User: The target is an extensin-like protein from Phyllobacteriaceae: MPAEESACRARLKVLGAEFEEVAPQRDAEGCALPFPLKLKRLTRSIDIEPDAVINCAAAEASARFAADVISSTAKAMFDEDLAAISQASAYVCRPRNGTRKLSEHAFGNALDIARFTLAKGTTIDVEPAPPEKNEKFLSSIRKAACGPFKTVLGPGSDADHALHFHLDLAPRRNGGTFCQ

The starting design is a 94-residue minibinder: GVDYLEKLLKAKTPEELAKLIKEIAKTKDPEKEIEKILKEGDKEELKEAFYRIMANSGDFYDDMFKALFPDGKFTPERLAEFRLFVKLYFDAMK

Predicted starting complex, target first:
């Protein structure tokens, strides 16, 4: 195991993440995830449901973003900490719609989020026309995701992202971002 | 009456699940029917049912999205169907 992979896993444990190591993924279609994690919990207090198969870098970015930004925003707006995110997709070995190009999901480098669950039971779904308070929360999270993640898509980006956020760590020219 | 829990436990594909969701959406109180499935269903059995459906899917959430929005239009009726699916799936998988 590369030293950087071991260091990332150590940082995840410090964050209180819970994960299992699972078999490497390689596919004739070009999908690759050599050091996959089955992520069960982002931090000690924040769950990910269902469990997500993902690379360590995306797991760490997700755990930090959930704790540092999502939970803080939820506390400020709803007086509730974040309890869980509901993931729509993580590792998937499938070409992008309408292209032969693999998405970052094919490398375990992306996470799609469909729902946020807060500590007192409030749920906030990603959708095209959410209630006003939810819309403000979702807008704030989406804007803040740009930088920590290199690609941020959601409602209004295209029809395929109307009902979830897509967050990935794709390397981009000059360290830039693509956020819509 | 119709046993929606039994139908859920027998569903094998996103298309069969979408058909079930559409049936529930036509009832008098669709949200109450979803809550009944979640209350009466054994939690581990519900999770296993979803994992079986997911095993017959390449990208489960995307396949459910395509099944519930086959024309890509976000009508109030299709959004209500999708909300029923979202509640059932994520509450069962907690």
């Amino acid at each position: 195991m590369p030293a950087e992979e071991s260091a990332c896993r150590a940082r995840l444990k410090v964050l209180g993440a819970e994960f299992e190591e699972v078999a490497p993924q390689r596919d004739a279609e070009g999908c690759a995830l050599p050091f996959p994690l089955k992520l069960k919990r982002l931090t000690r207090s924040i769950d990910i449901e269902p469990d997500a198969v993902i690379n360590c870098a995306a797991a760490e970015a997700s755990a930090r973003f959930a704790a540092d930004v999502i939970s803080s925003t939820a506390k400020a707006m709803f007086d509730e900490d974040l309890a869980a995110i509901s993931q729509a997709s993580a590792y998937v070995c499938r070409p992008r719609n309408g292209t032969r190009k693999l998405s970052e999901h094919a490398f375990g480098n992306a996470l799609d989020i469909a729902r946020f669950t807060l500590a007192k039971g409030t749920t906030i779904d990603v959708e095209p026309a959410p209630p006003e308070k939810n819309e403000k929360f979702l807008s704030s999270i989406r804007k803040a995701a740009c930088g920590p993640f290199k690609t941020v898509l959601g409602p209004g980006s295209d029809a395929d992202h109307a009902l979830h956020f897509h967050l990935d760590l794709a390397p981009r020219r000059n360290g830039g971002t693509f956020c819509q | 009456g119709v046993d929606y829990l039994e139908k859920l436990l027998k569903a094998k594909t996103p298309e069969e699940l979408a058909k079930l969701i559409k049936e529930i959406a036509k009832t008098k109180d669709p949200e109450k029917e979803i809550e009944k499935i979640l209350k009466e269903g054994d939690k581990e059995e519900l999770k296993e049912a979803f994992y079986r459906i997911m095993a017959n899917s390449g990208d489960f959430y995307d396949d459910m999205f395509k099944a519930l929005f086959p024309d890509g239009k976000f009508t109030p009726e299709r959004l209500a169907e999708f909300r029923l699916f979202v509640k059932l799936y994520f509450d069962a998988m907690k």

Where do they meet?

Expert: Binder helices 5 and 6 and nearby loops lie across the target's strands and loops. Binder Y61 and F90 rest on strand residues around target A114, while binder F65, F69 and F82 gather around target L163. Salt bridges join binder D63, R83 and D91 to target R94, E127 and R115, respectively. All structures and binding outcomes here are computed predictions, not measurements.

User: What does D59→T + D63→I do? Binder D59 lies against target V92 and R94, and D63 pairs with that arginine.

Expert: Predicted affinity falls sharply. T59 keeps only target V92, and I63 finds no steady partner. Removing both acids near target R94 probably costs more than new contacts elsewhere repay, though neither substitution is tested alone.

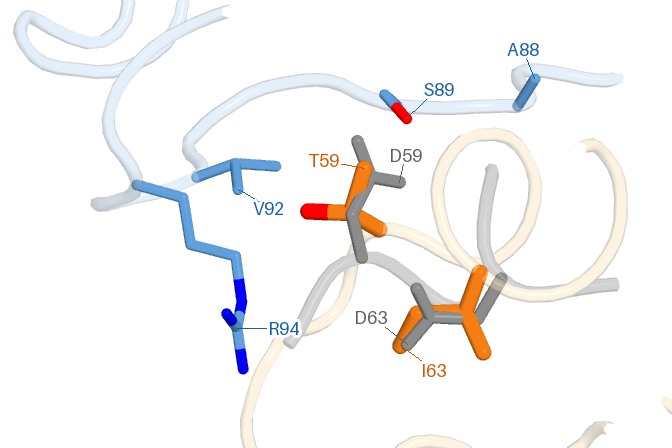
D59→T + D63→I near target V92 and R94, with old side chains gray, new ones orange and target residues blue. Only one of the repeated predictions is pictured each time, with dashes for its possible hydrogen bonds; some don't hold up in repeat predictions, and the text doesn't count them.

User: And F69→V + F82→Q? Both phenylalanines touch target L163.

Expert: This candidate brings a large predicted loss. Q82 still reaches target L163, but V69 has no lasting contact. A small side chain and a polar one likely cover the leucine less well than the aromatic rings do.

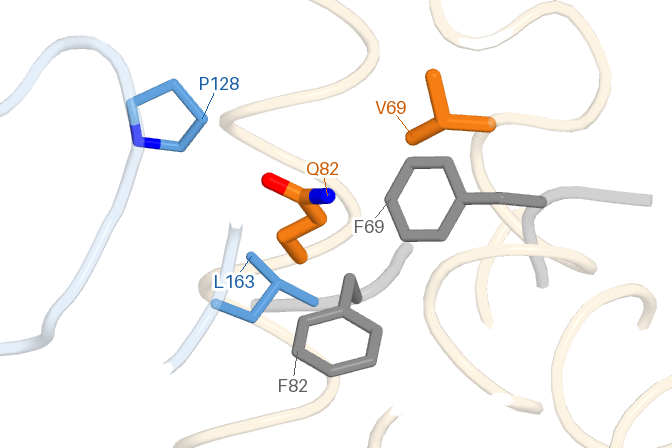
F69→V + F82→Q beside target P128 and L163.

User: What about D59→E + F82→V, where D59 meets target V92 and R94, and F82 meets target L163?

Expert: The pair is predicted to be very harmful. E59 only grazes target V92, S103 and H105, and binder D63 loses its salt bridge to target R94. V82 stays on target L163. The longer acid may unsettle its loop, and the valine may offer too little surface.

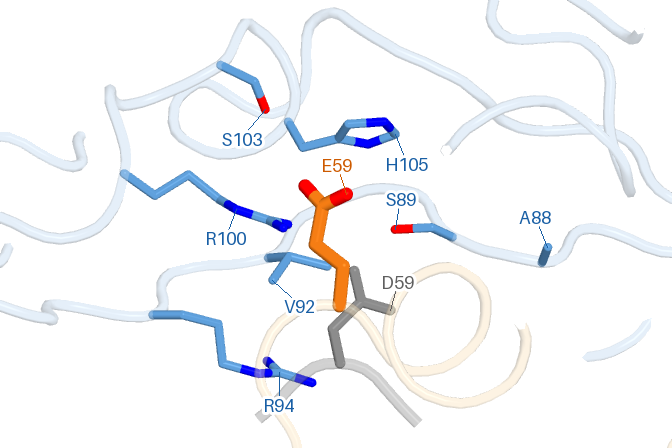
D59→E among target V92, R94, S103 and H105.

User: Binder F74 sits in a loop against target A162. How does F74→R fare?

Expert: Predicted affinity falls steeply. The arginine touches target A159 and A162 and hydrogen-bonds to the A159 backbone, yet binder M93 and K94 lose their hold on target P50 and E49. The local bond may come at the price of shifting the whole binder.

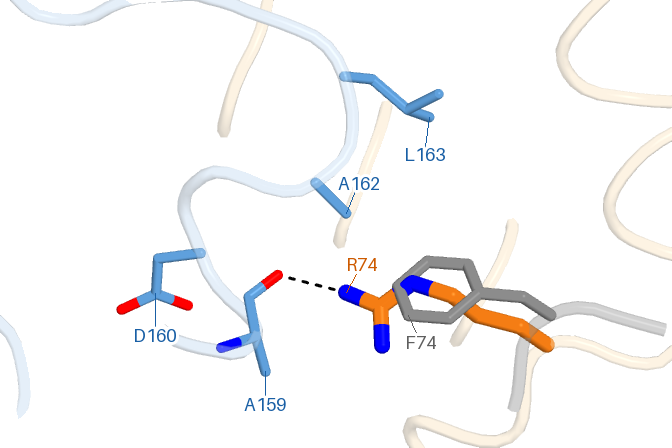
F74→R next to target A159 and A162.

User: What happens with D62→G + F90→G? D62 brushes target R94, and F90 covers target P50, S86, Q87 and A114.

Expert: The predicted loss is large, and the binder cannot be placed reliably, so there are no new contacts to read. Glycine removes the ring's broad packing surface and tends to destabilize helices, either of which could contribute.

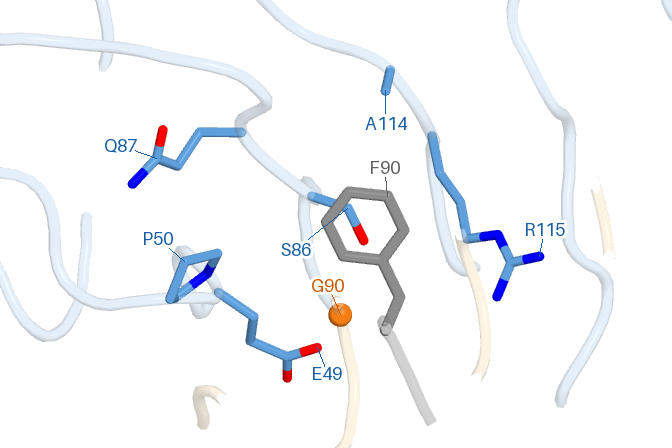
F90→G with target P50, S86, Q87 and A114.

User: And Y61→W + V86→M? Y61 rests on target A88 and A114, while V86, in helix 6, skims target R115 and D125.

Expert: Together they are predicted to be strongly harmful. W61 keeps both alanines and M86 settles against target D125, but binder D91 loses its salt bridge to target R115. The added bulk may fit poorly, although the contacts do not clearly explain so large a drop.

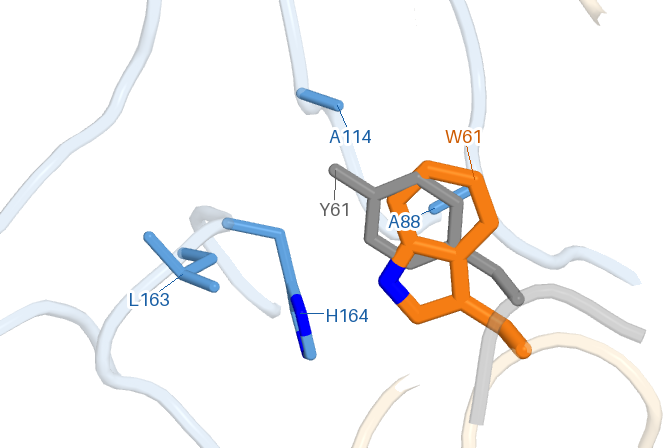
Y61→W by target A88 and A114.

User: What does F65→S do to the starting design? This helix 5 ring leans on target L163.

Expert: Predicted affinity rises, and this candidate becomes the running best. S65 hardly reaches target L163, but binder F74 now meets that leucine. Binder D59 gains a hydrogen bond to target S89, though it also nears the like-charged target D112. Removing the rigid ring plausibly lets its neighbors settle better.

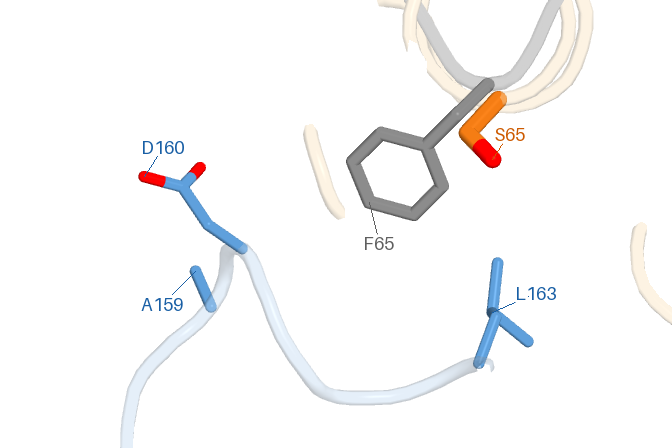
F65→S near target A159, D160 and L163.

User: With S65 in place, what about D62→V + F90→H? D62 now forms a salt bridge with target R94, and F90 still spans target P50, S86, Q87 and A114.

Expert: A large predicted loss follows. V62 lies against target D160, H90 retains only target S86, and binder D59 lets go of target S89 and V92. The smaller, more polar histidine probably covers its patch poorly, but the valine may share the blame.

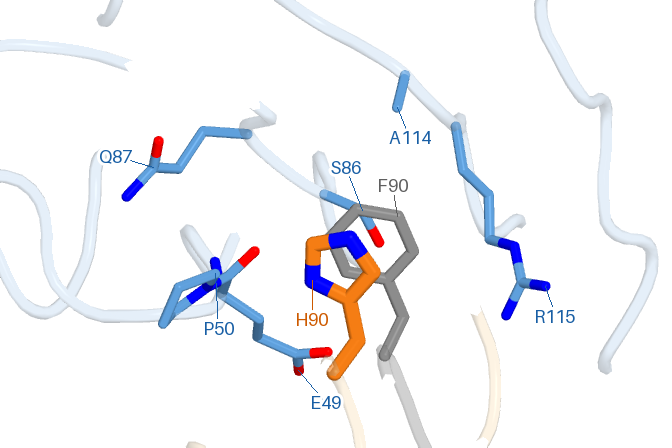
F90→H facing target P50, S86, Q87 and A114.

User: Binder Y89, in helix 6, makes only glancing contact with target P50. What does Y89→I do?

Expert: Predicted affinity falls a long way, and no dependable bound arrangement emerges. The tyrosine's slight contact does not explain this. It may support the binder's own fold, or the beta-branched isoleucine may suit the helix poorly.

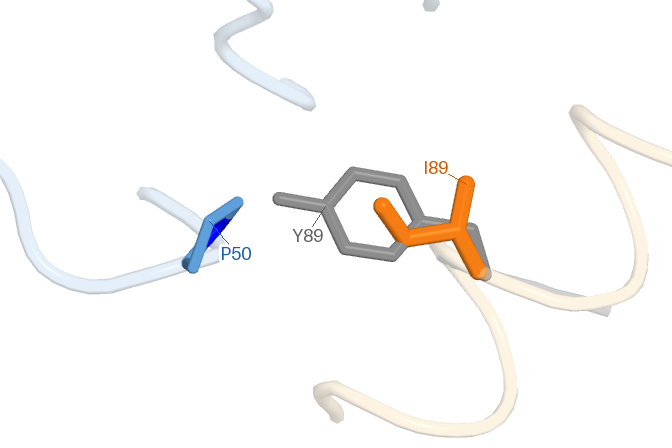
Y89→I alongside target P50.

User: How about D62→Q + V86→R? D62 pairs with target R94, and V86 scarcely reaches target R115 and D125.

Expert: This is a predicted gain, and both substitutions join the running best. Q62 hydrogen-bonds to the backbone of target D160. R86 forms salt bridges with target D125 and E127 and bonds to the V126 backbone. These additions seem to outweigh its nearness to the positive target R115 and the loss of other contacts, including binder D91's bridge to that arginine.

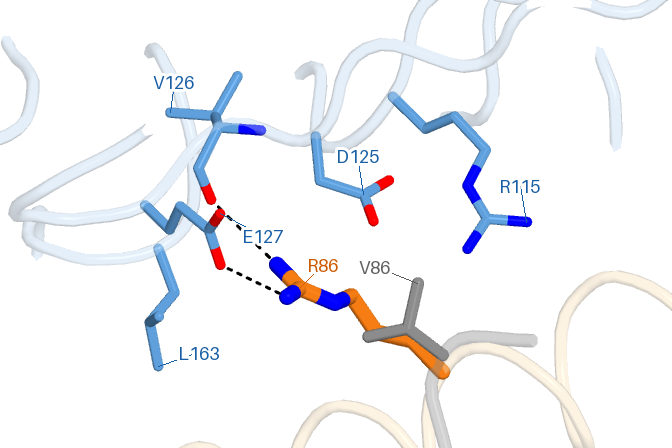
V86→R amid target R115, D125, V126 and E127.

User: What of F74→I + R86→M? F74 now touches target P128, A162 and L163, and R86 engages target D125, V126 and E127.

Expert: The combination is predicted to be harmful. I74 just brushes target P128 and A162, while M86 lies on target A114 and D125 with no salt bridges. Thinner packing and lost charge pairing are both plausible causes.

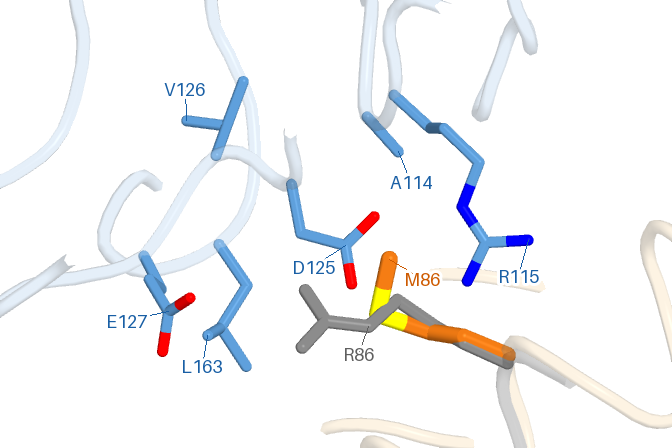
R86→M near target A114, D125 and E127.

User: And Q62→K + M93→V? Q62 bonds to the backbone of target D160, and M93 sits against target P50.

Expert: Predicted affinity is about level, so the running best stays. K62 gives up the hydrogen bond and approaches the like-charged target R94. V93 holds target P50, though binder F90 slips off it. This suggests that the glutamine's bond is dispensable and that position 93 accepts a smaller hydrophobe.

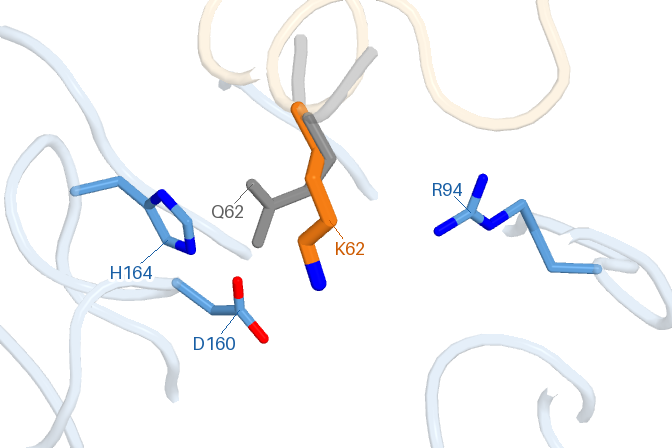
Q62→K with target R94, D160 and H164.

User: What comes of S65→R + R86→K? S65 grazes target L163, while R86 pairs with target D125 and E127 and bonds to V126.

Expert: Predicted affinity rises, and both are carried into the running best. R65 lies along target D160 and L163 and forms a salt bridge with D160. K86 keeps the bridges to target D125 and E127 without the backbone bond. Binder Y61 also picks up target H164, and binder F90 regains target Q87. A flexible, charged arginine may suit position 65 better than the original ring, though its share is not isolated.

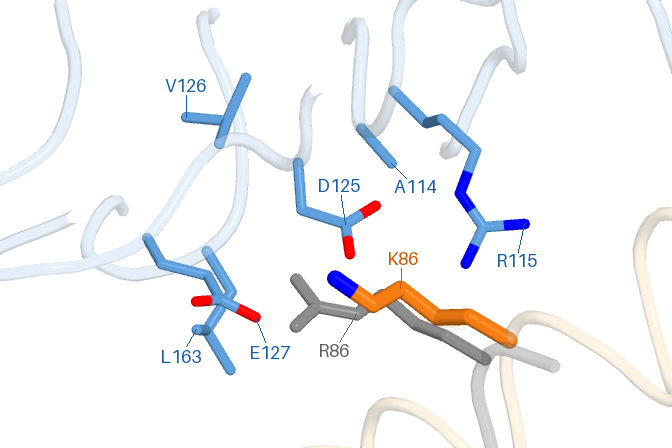
R86→K beside target R115, D125 and E127.

User: How does Y61→K + K87→T compare? Y61 touches target A88, A114, L163 and H164 and hydrogen-bonds to the L163 backbone. K87 skims target R115.

Expert: The pair is predicted to be harmless but no improvement, and is not kept. K61 retains target A88 and H164 and forms a salt bridge with target D112, close to the positive R94. T87 hydrogen-bonds to target R115, while binder K86 loses target E127. New polar contacts may roughly offset those lost.

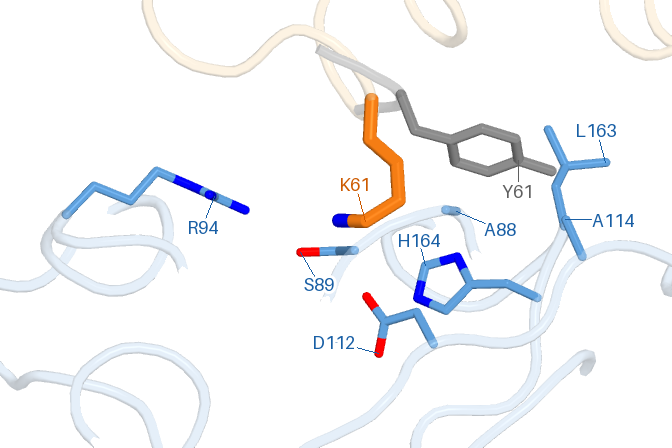
Y61→K among target A88, R94, D112 and H164.

User: What about Y61→A + F90→S? Y61 has those same partners, and F90 lies over target P50, S86, Q87 and A114.

Expert: The predicted loss is severe, and the binder's position becomes uncertain. Stripping both rings probably removes much of the packing on the target's strands. Every candidate that replaces F90 fares badly, though always alongside another substitution.

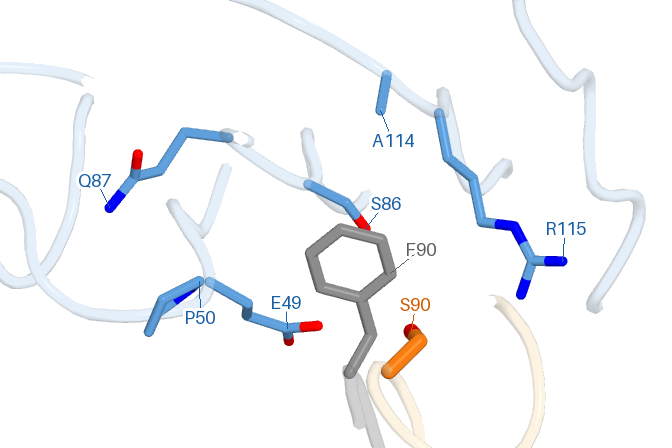
F90→S by target P50, S86, Q87 and A114.

User: And E40→K + G58→N? E40, in helix 3, has no regular target partner, and loop residue G58 lightly touches target V92.

Expert: Predicted affinity is essentially unchanged, and neither is adopted. K40 also finds no steady partner, while N58 hydrogen-bonds to the backbone of target C93. Such a bond may add little because it replaces bonds to water.

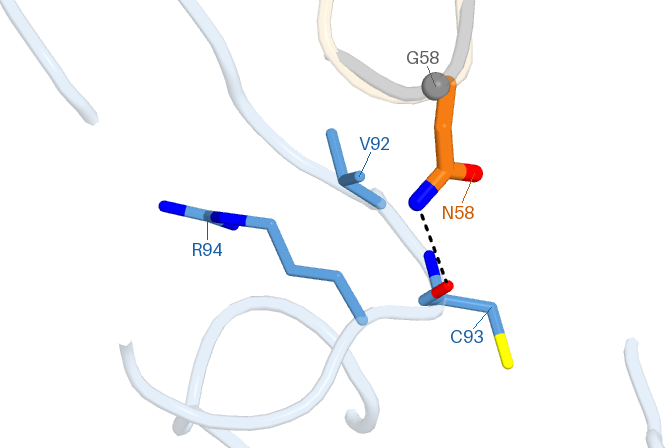
G58→N next to target V92, C93 and R94.

User: Which design is best overall?

Expert: It carries D62→Q + F65→R + V86→K, a large predicted gain over the start, and its interface is modeled with confidence: GVDYLEKLLKAKTPEELAKLIKEIAKTKDPEKEIEKILKEGDKEELKEAFYRIMANSGDFYQDMRKALFPDGKFTPERLAEFRLFKKLYFDAMK

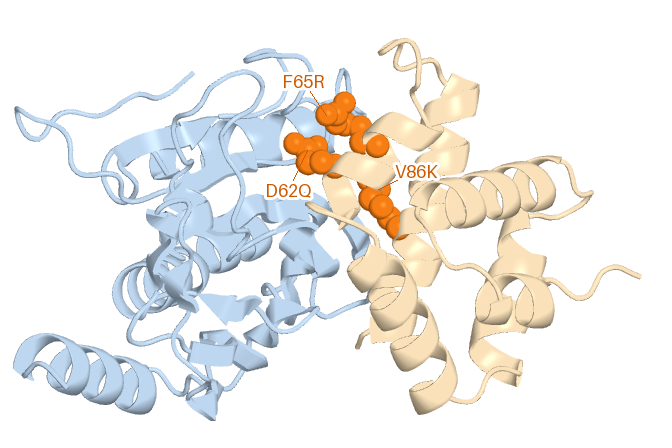
The final complex, with the target pale blue, the binder pale orange and the substituted side chains as orange spheres.

User: What does this target want from a binder?

Expert: The predictions favor aromatic packing flanked by matched charges. Binder F69, F74 and F82 surround target L163, F90 covers the patch around target P50 and A114, and Y89 is worth keeping beside it. Tyrosine suits binder position 61, although lysine is tolerated together with T87.

They also favor long, positive side chains facing the target's acids: arginine at binder 65 for target D160, and lysine or arginine at binder 86 for target D125 and E127. Binder D59, against target V92 and R94, appears best left alone, while binder positions 40, 58, 62 and 93 show some latitude.

The changes to avoid are shrinking or charging the phenylalanines that carry the interface, putting a bulky ring at binder 65, and removing binder D59 and D63 together. Much of this rests on paired substitutions, and a new hydrogen bond alone is no assurance of a predicted gain.